# Nanobody substitutions against a SnoaL-like protein

The target is a bacterial SnoaL-like domain-containing protein. Its site combines a helical patch, neighboring strands and loops bearing several charged side chains. The binder is a 124-residue nanobody.

Target sequence: MSLEEKIVSAVHTYLASFERKDLDAIIDLYADDCWIEDPVGSDRKVGKPALREFYQIAMDAGAKGTLESEIRVAGNEAAFAFCIEIETKKGPMTINPIDVMTFNEEGKITSMRAFFGPRNQRMV

Starting nanobody: QVQLVESGGGLVQAGGSLRLSCAASERSFDINSMGWFRQAPGKEREFVAAIDLLFKSRDYADSVKGRFTISRDNNKNTISLQMNSLKPEDTAVYYCAASDFLGLLRPESDYEHWGQGTQVTVSS

A model of the two together, with the target as the first chain:
Amino acid sequence: MSLEEKIVSAVHTYLASFERKDLDAIIDLYADDCWIEDPVGSDRKVGKPALREFYQIAMDAGAKGTLESEIRVAGNEAAFAFCIEIETKKGPMTINPIDVMTFNEEGKITSMRAFFGPRNQRMV
Amino acid sequence: QVQLVESGGGLVQAGGSLRLSCAASERSFDINSMGWFRQAPGKEREFVAAIDLLFKSRDYADSVKGRFTISRDNNKNTISLQMNSLKPEDTAVYYCAASDFLGLLRPESDYEHWGQGTQVTVSS
């Protein structure tokens, strides 16, 4: 598979893994020396143990993710808009982030930054 | 109606520490984010720190990074601000704020609920 094909496959697996509650599948998409900012501006979560804690919270909240547009790939980077639905104490909420990811030559995610704010969320 | 009550303010010598707490009412079950702001005499209220109550992501103003820590206490309705290495410039009224929005919020306008404030005075 080309790097572009690996990147597109990784994004589809990433989103599909939330509803399946497949934490190992998401974590296996990442390189060992990875980090995330979710949302952008937050303290970075660095390495797979920190990411495992983060994604477990999302899965416990019943997260379901769906693409909102085609995945943009350029070189070793991707950006995509998606909808994620989670359960909060107030009931179900949707968030419409844009994720920007970087990848290594093996097609593993080296970084992820999620762009969203108050205008990109609503109660269902 | 959500009510926020700050505590822990007081007088402390430069280099010292204080821990502020903010308790939210039982009706705060609809709150997704909380933060701390401060206002020194003659200045505009400024952002200090924020926490996302679901994912526990944190954000800090540059002026307090490394010295202040925002956290969610074991009591789910309480957050704290641990303030170490205090400087006279940290003297201000500190306000707890809360929002229905998820994520890390810096602008005052993103917070719907505010406490009455607690005075922190740092003497040299």
């Amino acid at each position: 598979m080309s790097l572009e094909e690996k990147i597109v496959s990784a994004v589809h697996t990433y989103l599909a893994s939330f509803e399946r509650k497949d934490l190992d599948a998401i974590i296996d998409l990442y390189a060992d020396d990875c980090w995330i900012e979710d949302p952008v501006g937050s303290d970075r979560k660095v390495g797979k143990p920190a990411l495992r804690e983060f994604y477990q919270i999302a899965m416990d909240a019943g997260a379901k993710g769906t693409l909102e547009s085609e995945i943009r790939v350029a070189g070793n980077e991707a950006a995509f808009a998606f909808c994620i639905e989670i359960e909060t104490k107030k009931g179900p909420m949707t968030i419409n982030p844009i994720d920007v990811m970087t990848f290594n030559e093996e097609g593993k995610i080296t970084s992820m930054r999620a762009f969203f704010g108050p205008r990109n969320q609503r109660m269902v | 109606q959500v009510q926020l009550v700050e505590s822990g303010g007081g007088l402390v010598q430069a280099g010292g520490s204080l821990r502020l707490s903010c308790a939210a009412s039982e009706r705060s079950f609809d709150i997704n984010s909380m933060g701390w702001f401060r206002q020194a005499p003659g200045k505009e209220r400024e952002f200090v720190a924020a926490i996302d109550l679901l994912f526990k992501s944190r954000d800090y103003a540059d002026s307090v990074k490394g010295r202040f820590t925002i956290s969610r206490d074991n009591n789910k309705n309480t957050i704290s601000l641990q303030m170490n290495s205090l400087k006279p410039e940290d003297t201000a009224v500190y306000y707890c704020a809360a929002s229905d929005f998820l994520g890390l919020l810096r602008p005052e306008s993103d917070y719907e609920h505010w406490g009455q404030g607690t005075q922190v005075t740092v003497s040299s």

Residues are numbered sequentially along each chain, not by an antibody scheme. All structures and binding effects here are a model's predictions, presumably reasonable but unmeasured. Each mutant is built from and compared with the best design so far, called the parent. Substituted residues always belong to the nanobody.

## 1. Positions 30 and 32

In CDR1, Asp30 rests against the target's Lys90, while Asn32 grazes its Thr88 and Met93. Would serine in place of Asp30, with leucine in place of Asn32, be a predicted gain or loss for binding?

Neither one, so the parent stays. Ser30 still meets Lys90, and Leu32 settles more fully against Thr88 and Met93, without net benefit.

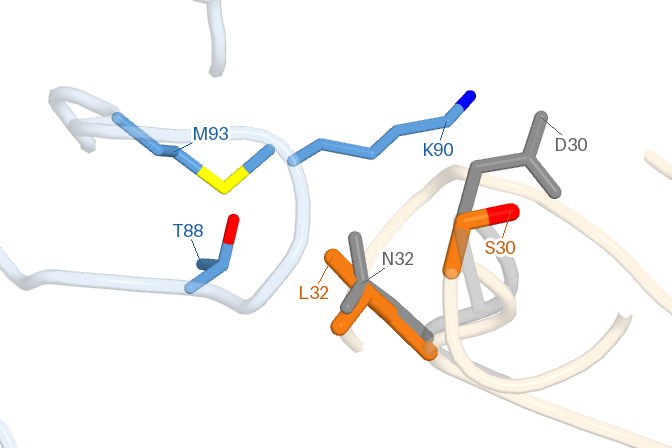
Serine at 30 and leucine at 32 near the target's Thr88, Lys90 and Met93, with old side chains gray, new ones orange and target residues blue. Throughout, dashed lines are the polar contacts of just the one model drawn; some don't hold up in repeat predictions, and the text doesn't count them.

## 2. Positions 29 and 32

Phe29 in CDR1 lies against the target's Lys89, and Asn32 brushes its Thr88 and Met93. Say whether aspartate in place of Phe29, with leucine in place of Asn32, raises predicted binding.

It does, and this mutant becomes the parent. Asp29 stays against Lys89, where a negative charge may be welcome, and Leu32 gives Met93 a nonpolar partner. Neither substitution is tested alone, so they share the credit.

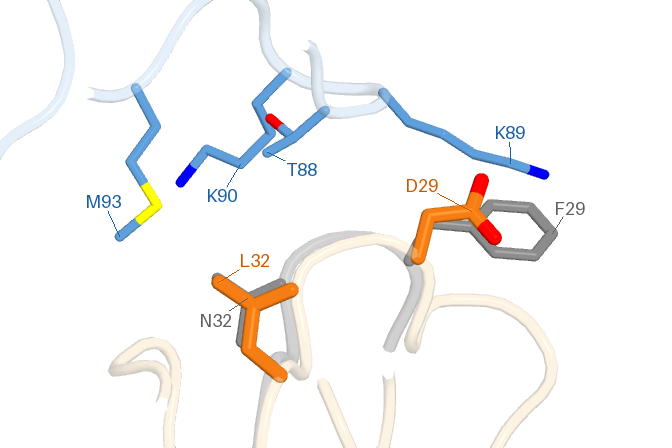
Aspartate at 29 and leucine at 32 beside the target's Lys89 and Met93.

## 3. Positions 30 and 102

Asp30 contacts the target's Lys90, and the backbone of Leu102 in CDR3 hydrogen-bonds to its Gln121. Do glutamine in place of Asp30 and tyrosine in place of Leu102 make a better or a worse predicted binder?

A worse binder, and both are dropped. Gln30 hardly reaches Lys90. Tyr102 keeps the backbone bond and meets the target's Met93, Ile95 and Phe116. The ring may crowd that surface, but either substitution could be responsible.

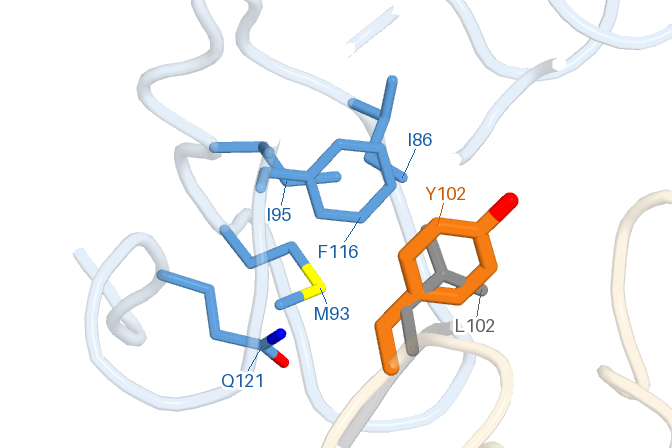
Tyrosine at 102 near the target's Met93, Ile95, Phe116 and Gln121.

## 4. Positions 57 and 58

In CDR2, Ser57 hydrogen-bonds to the target's Lys45 and Asp38 backbone, while Arg58 bonds through its backbone to the target's Asp43. Do asparagine in place of Ser57 and lysine in place of Arg58 undermine the parent's predicted binding?

No, the mutant keeps pace, and the parent stays. Asn57 preserves serine's bonds and adds contact with the target's Ser42. This may offset losses nearby: Lys58 only skims Asp43, and the nanobody's Leu104 leaves the target's Pro39.

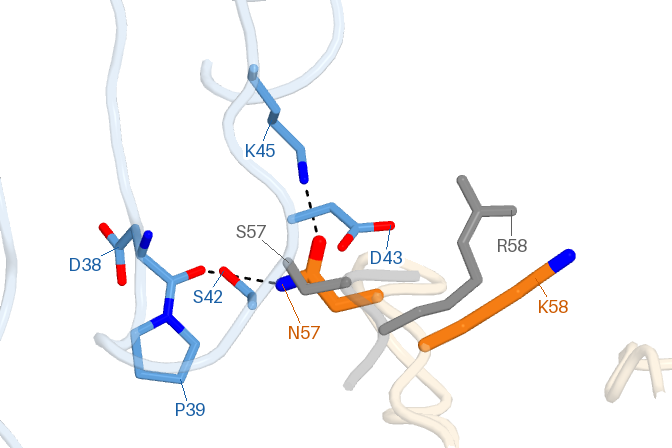
Asparagine at 57 and lysine at 58 by the target's Asp38, Ser42, Asp43 and Lys45.

## 5. Position 100

Asp100 in CDR3 starts out salt-bridged to the target's Lys90, but has no lasting contact in this parent. Would glutamate in place of Asp100 be a gain or a loss in the model?

Neither, and aspartate stays. Glu100 forms a backbone hydrogen bond with Lys90, but the longer acid apparently adds little overall.

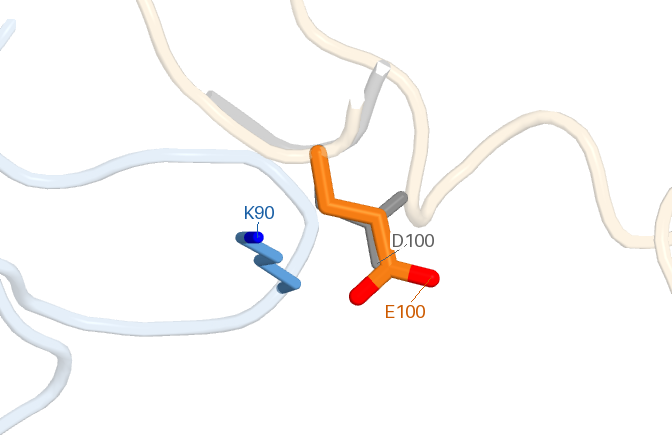
Glutamate at 100 beside the target's Lys90.

## 6. Position 55

Phe55 in CDR2 nestles against the target's helical Phe54, Ile57 and Ala58. Say whether valine in place of Phe55 raises predicted binding.

It doesn't; it lowers it sharply and is discarded. Val55 reaches only Phe54, probably being too short to cover this nonpolar patch. The nanobody's Ser57 and Arg58 each lose a hydrogen bond, to Lys45 and Asp43 respectively, although its Asp100 regains the salt bridge to Lys90.

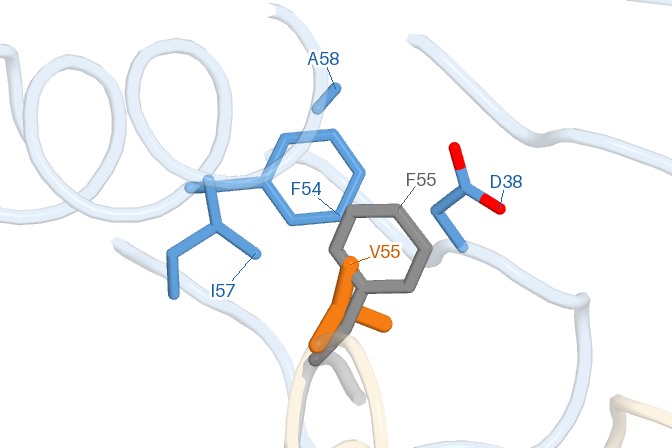
Valine at 55 facing the target's Phe54, Ile57 and Ala58.

## 7. Positions 55 and 57

Phe55 covers the target's helical patch, and Ser57 bonds to its Asp38 and Lys45. Are leucine in place of Phe55 and lysine in place of Ser57 expected to make a better or a worse binder?

A far worse binder, so the parent stays. The model cannot place this mutant reliably, leaving no contacts to interpret. Leucine may underfill the patch, or the new lysine may repel the target's Lys45.

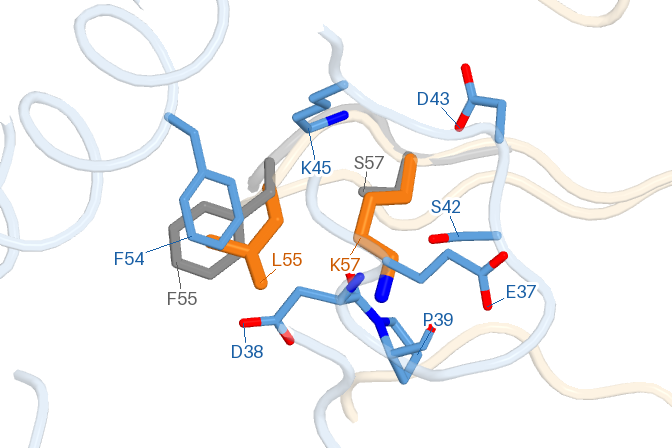
Leucine at 55 and lysine at 57, overlaid on the parent's pose near the target's Asp38, Lys45 and Phe54.

## 8. Position 55

The ring of Phe55 meets the target's Phe54, Ile57 and Ala58. Does tyrosine in place of Phe55 undermine the parent's modelled binding?

Yes, severely, and phenylalanine stays. Tyr55 touches the same residues, though the nanobody's Arg58 loses a backbone bond to the target's Asp43. The contacts hardly explain so large a drop, but the added hydroxyl may be costly in nonpolar surroundings.

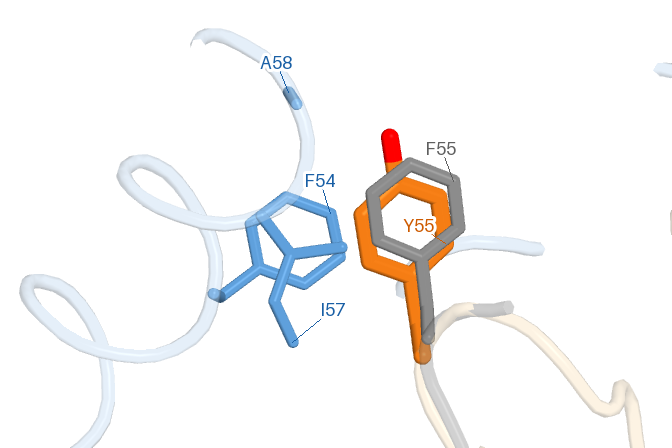
Tyrosine at 55 against the target's Phe54, Ile57 and Ala58.

## 9. Position 58

Arg58 pairs its backbone with the target's Asp43. Would aspartate in place of Arg58 be a predicted gain or loss?

A loss, and it is not kept. Asp58 brings a negative charge close to Asp43, the backbone bonds disappear, and the nanobody's Leu104 leaves the target's Pro39. Repulsion between the acids is the likely cause.

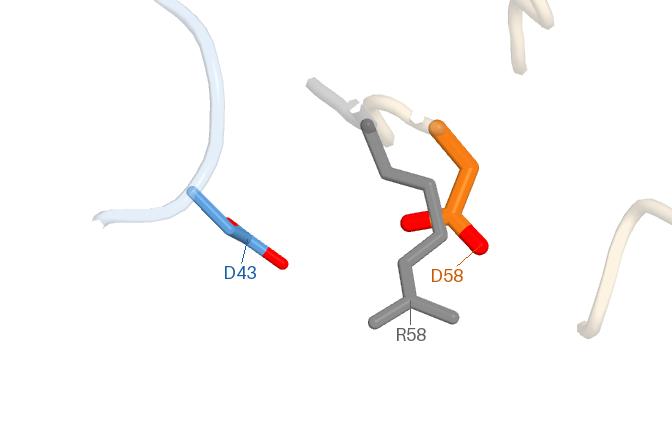
Aspartate at 58 next to the target's Asp43.

## 10. Positions 105 and 106

In CDR3, Leu105 leans on the target's Pro118, while Arg106 has no stable partner on the target. Say whether proline in place of Leu105, with lysine in place of Arg106, raises computed binding.

It does, and both are carried forward. Neither new residue holds a steady target contact. Elsewhere, the nanobody's Phe55 reaches the target's Ile86, and its framework Tyr60 meets Asp43, although Arg58 loses one of its bonds there. Proline may stiffen the loop favorably, but its effect cannot be separated from lysine's.

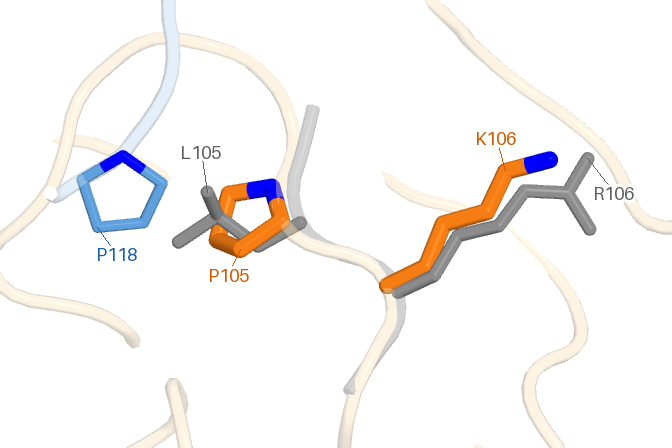
Proline at 105 and lysine at 106, with the target's Pro118.

## 11. Positions 58 and 100

Arg58 and Asp100 now make backbone hydrogen bonds with the target's Asp43 and Lys90, respectively. Do threonine in place of Arg58 and glutamate in place of Asp100 make a better or a worse predicted binder?

Neither; it stays comparable, and the parent remains. Both bonds survive, and Thr58 adds another to Asp43. That may be balanced by the nanobody's Phe55 and Leu104 losing the target's Ile86 and Pro39.

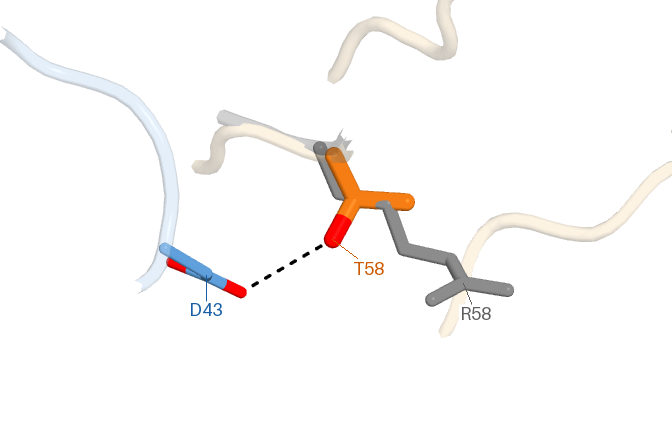
Threonine at 58 beside the target's Asp43.

## 12. Positions 55 and 58

Phe55 touches the target's helical patch and Ile86, and Arg58 pairs with its Asp43 backbone. Do methionine in place of Phe55 and valine in place of Arg58 undermine predicted binding?

No, the mutant keeps pace without replacing the parent. Met55 loses Ile86 but still covers the helix, perhaps because it is long, flexible and nonpolar. Val58 keeps the backbone bond and rests against Asp43, while the nanobody's Lys56 gains contact with the target's Ile57.

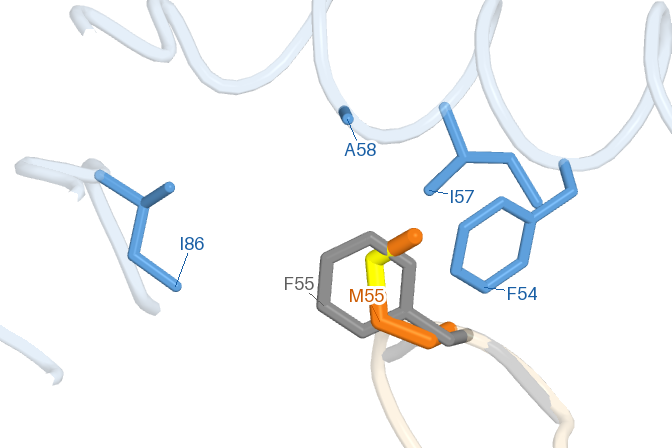
Methionine at 55 with the target's Phe54, Ile57, Ala58 and Ile86.

## 13. Position 104

Leu104 in CDR3 sits against the target's Pro39 and Ser42. Would proline in place of Leu104 be a gain or a loss for predicted binding?

A gain, making this the new parent. Pro104 has no persistent target contact, so contacts do not explain the result. Consecutive prolines may hold CDR3 in a shape that suits the site.

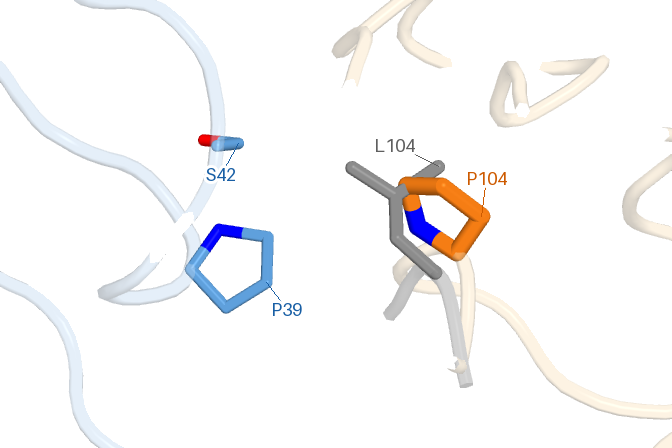
Proline at 104, with the target's Pro39 and Ser42.

## 14. Positions 55 and 57

Phe55 spans the target's helical patch and Ile86, while Ser57 bonds to its Asp38 and Lys45. Say whether tryptophan in place of Phe55, with alanine in place of Ser57, raises predicted binding.

It doesn't; it lowers it, and neither is kept. Trp55 retains phenylalanine's partners, but Ala57 has no hydroxyl and loses serine's hydrogen bonds. Either the added bulk or the missing bonds could account for the drop.

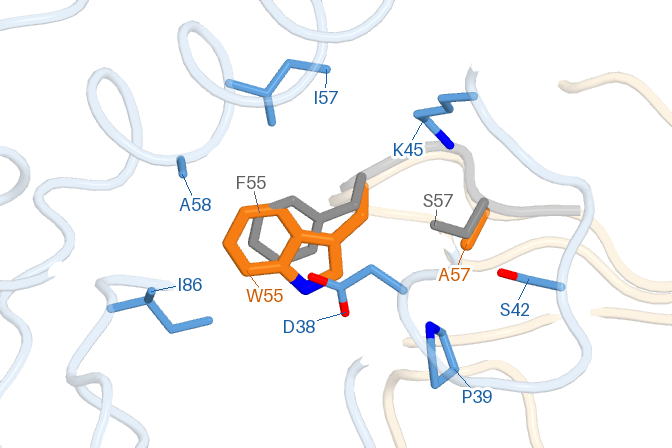
Tryptophan at 55 and alanine at 57 near the target's Asp38, Lys45, Ile57 and Ile86.

## 15. Positions 30 and 101

Asp30 now only brushes the target's Lys90, and Phe101 in CDR3 lies against its Pro118 and Gln121. Are serine in place of Asp30 and tyrosine in place of Phe101 expected to make a better or a worse binder?

Neither; it stays comparable, and the parent stands. Both new residues keep the old contacts, suggesting that this ring position has room for a hydroxyl.

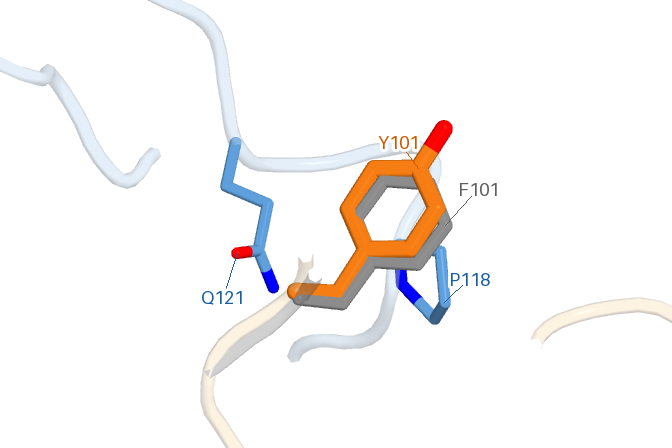
Tyrosine at 101 against the target's Pro118 and Gln121.

## 16. Position 103

Gly103 in CDR3 lightly touches the target's Asp38, Pro39 and Phe116. Does glutamine in place of Gly103 undermine the parent's predicted binding?

Yes, badly, so glycine stays. Gln103 presses against the target's Pro39, Phe116 and Gly117. At the target's Asp43, Arg58 gains a salt bridge while Tyr60 loses contact. The loop probably needs glycine's small size or backbone freedom here.

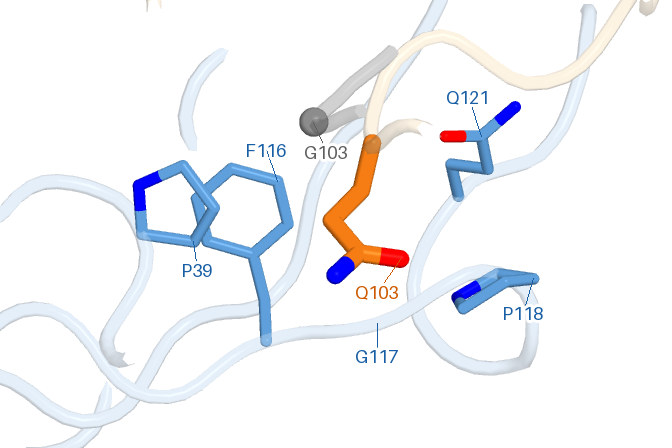
Glutamine at 103 among the target's Pro39, Phe116 and Gly117.

## 17. Positions 55 and 101

Phe55 meets the target's helical patch and Ile86, and Phe101 meets its Pro118 and Gln121. Would tyrosine in place of Phe55, with proline in place of Phe101, be a predicted gain or loss?

A large loss, and both are discarded. No dependable bound arrangement emerges. Tyrosine alone is already very costly in an earlier parent, so proline's share is unknown.

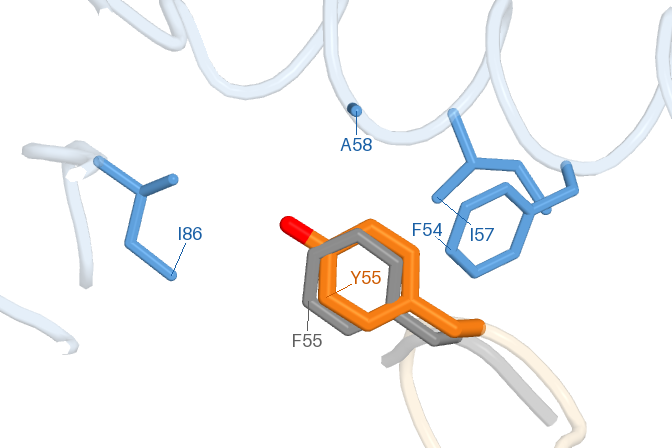
Tyrosine at 55, with the target's Phe54, Ile57, Ala58 and Ile86.

## 18. Position 55

Phe55 contacts the target's Phe54, Ile57, Ala58 and Ile86. Say whether tryptophan in place of Phe55, on its own, raises predicted binding.

It doesn't; it lowers it, and the parent stays. Trp55 keeps the same partners, so the contacts offer no explanation, though the larger ring may fit awkwardly. Tryptophan could thus account for the drop in mutant 14 without help from alanine.

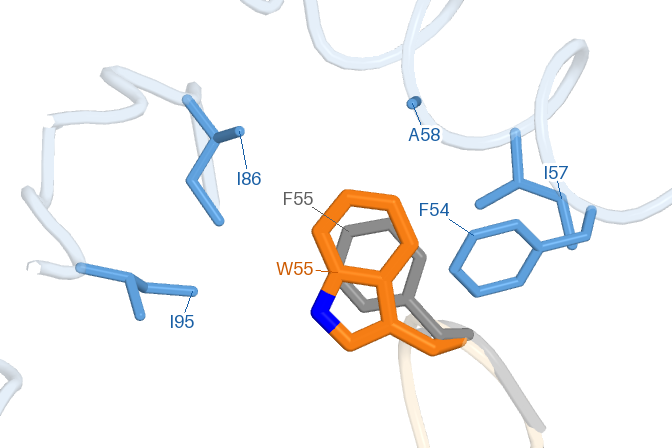
Tryptophan at 55 against the target's Phe54, Ile57, Ala58 and Ile86.

## What the target favors

The best design overall is mutant 13, carrying Asp29, Leu32, Pro104, Pro105 and Lys106. It is predicted to bind far better than the starting nanobody, with a confidently modelled interface.

Final nanobody: QVQLVESGGGLVQAGGSLRLSCAASERSDDILSMGWFRQAPGKEREFVAAIDLLFKSRDYADSVKGRFTISRDNNKNTISLQMNSLKPEDTAVYYCAASDFLGPPKPESDYEHWGQGTQVTVSS

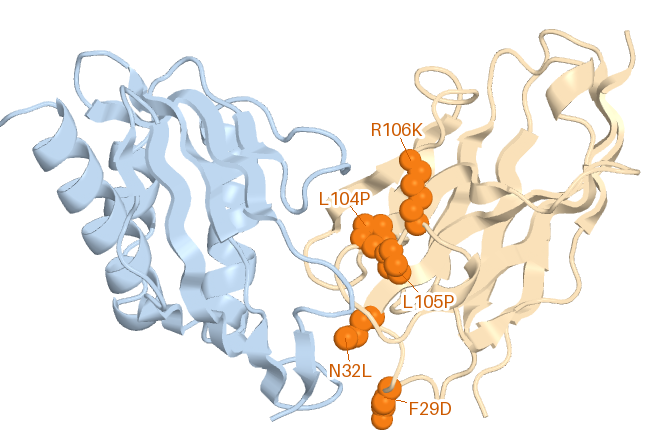
The final complex, with the target pale blue, the nanobody pale orange and side chains that differ from the start as orange spheres.

In CDR2, the predictions favor phenylalanine at 55 against the target's Phe54, Ile57, Ala58 and Ile86, with methionine tolerated alongside Val58. Serine or asparagine at 57 supplies hydrogen bonds to the target's Asp38 and Lys45. Position 58 pairs with the target's Asp43 through its backbone and accepts varied side chains.

In CDR1, they favor Asp29 together with Leu32, which ends up against the target's Lys89, Lys90 and Met93. In CDR3, they favor phenylalanine or tyrosine at 101 over the target's Pro118 and Gln121, leucine at 102 by its Met93 and Ile95, and glycine at 103, followed by Pro104, Pro105 and Lys106.

They argue against valine, tyrosine or tryptophan at 55, aspartate at 58 and glutamine at 103. Extra contacts alone are a poor guide on this target, where fit and loop shape appear to matter more.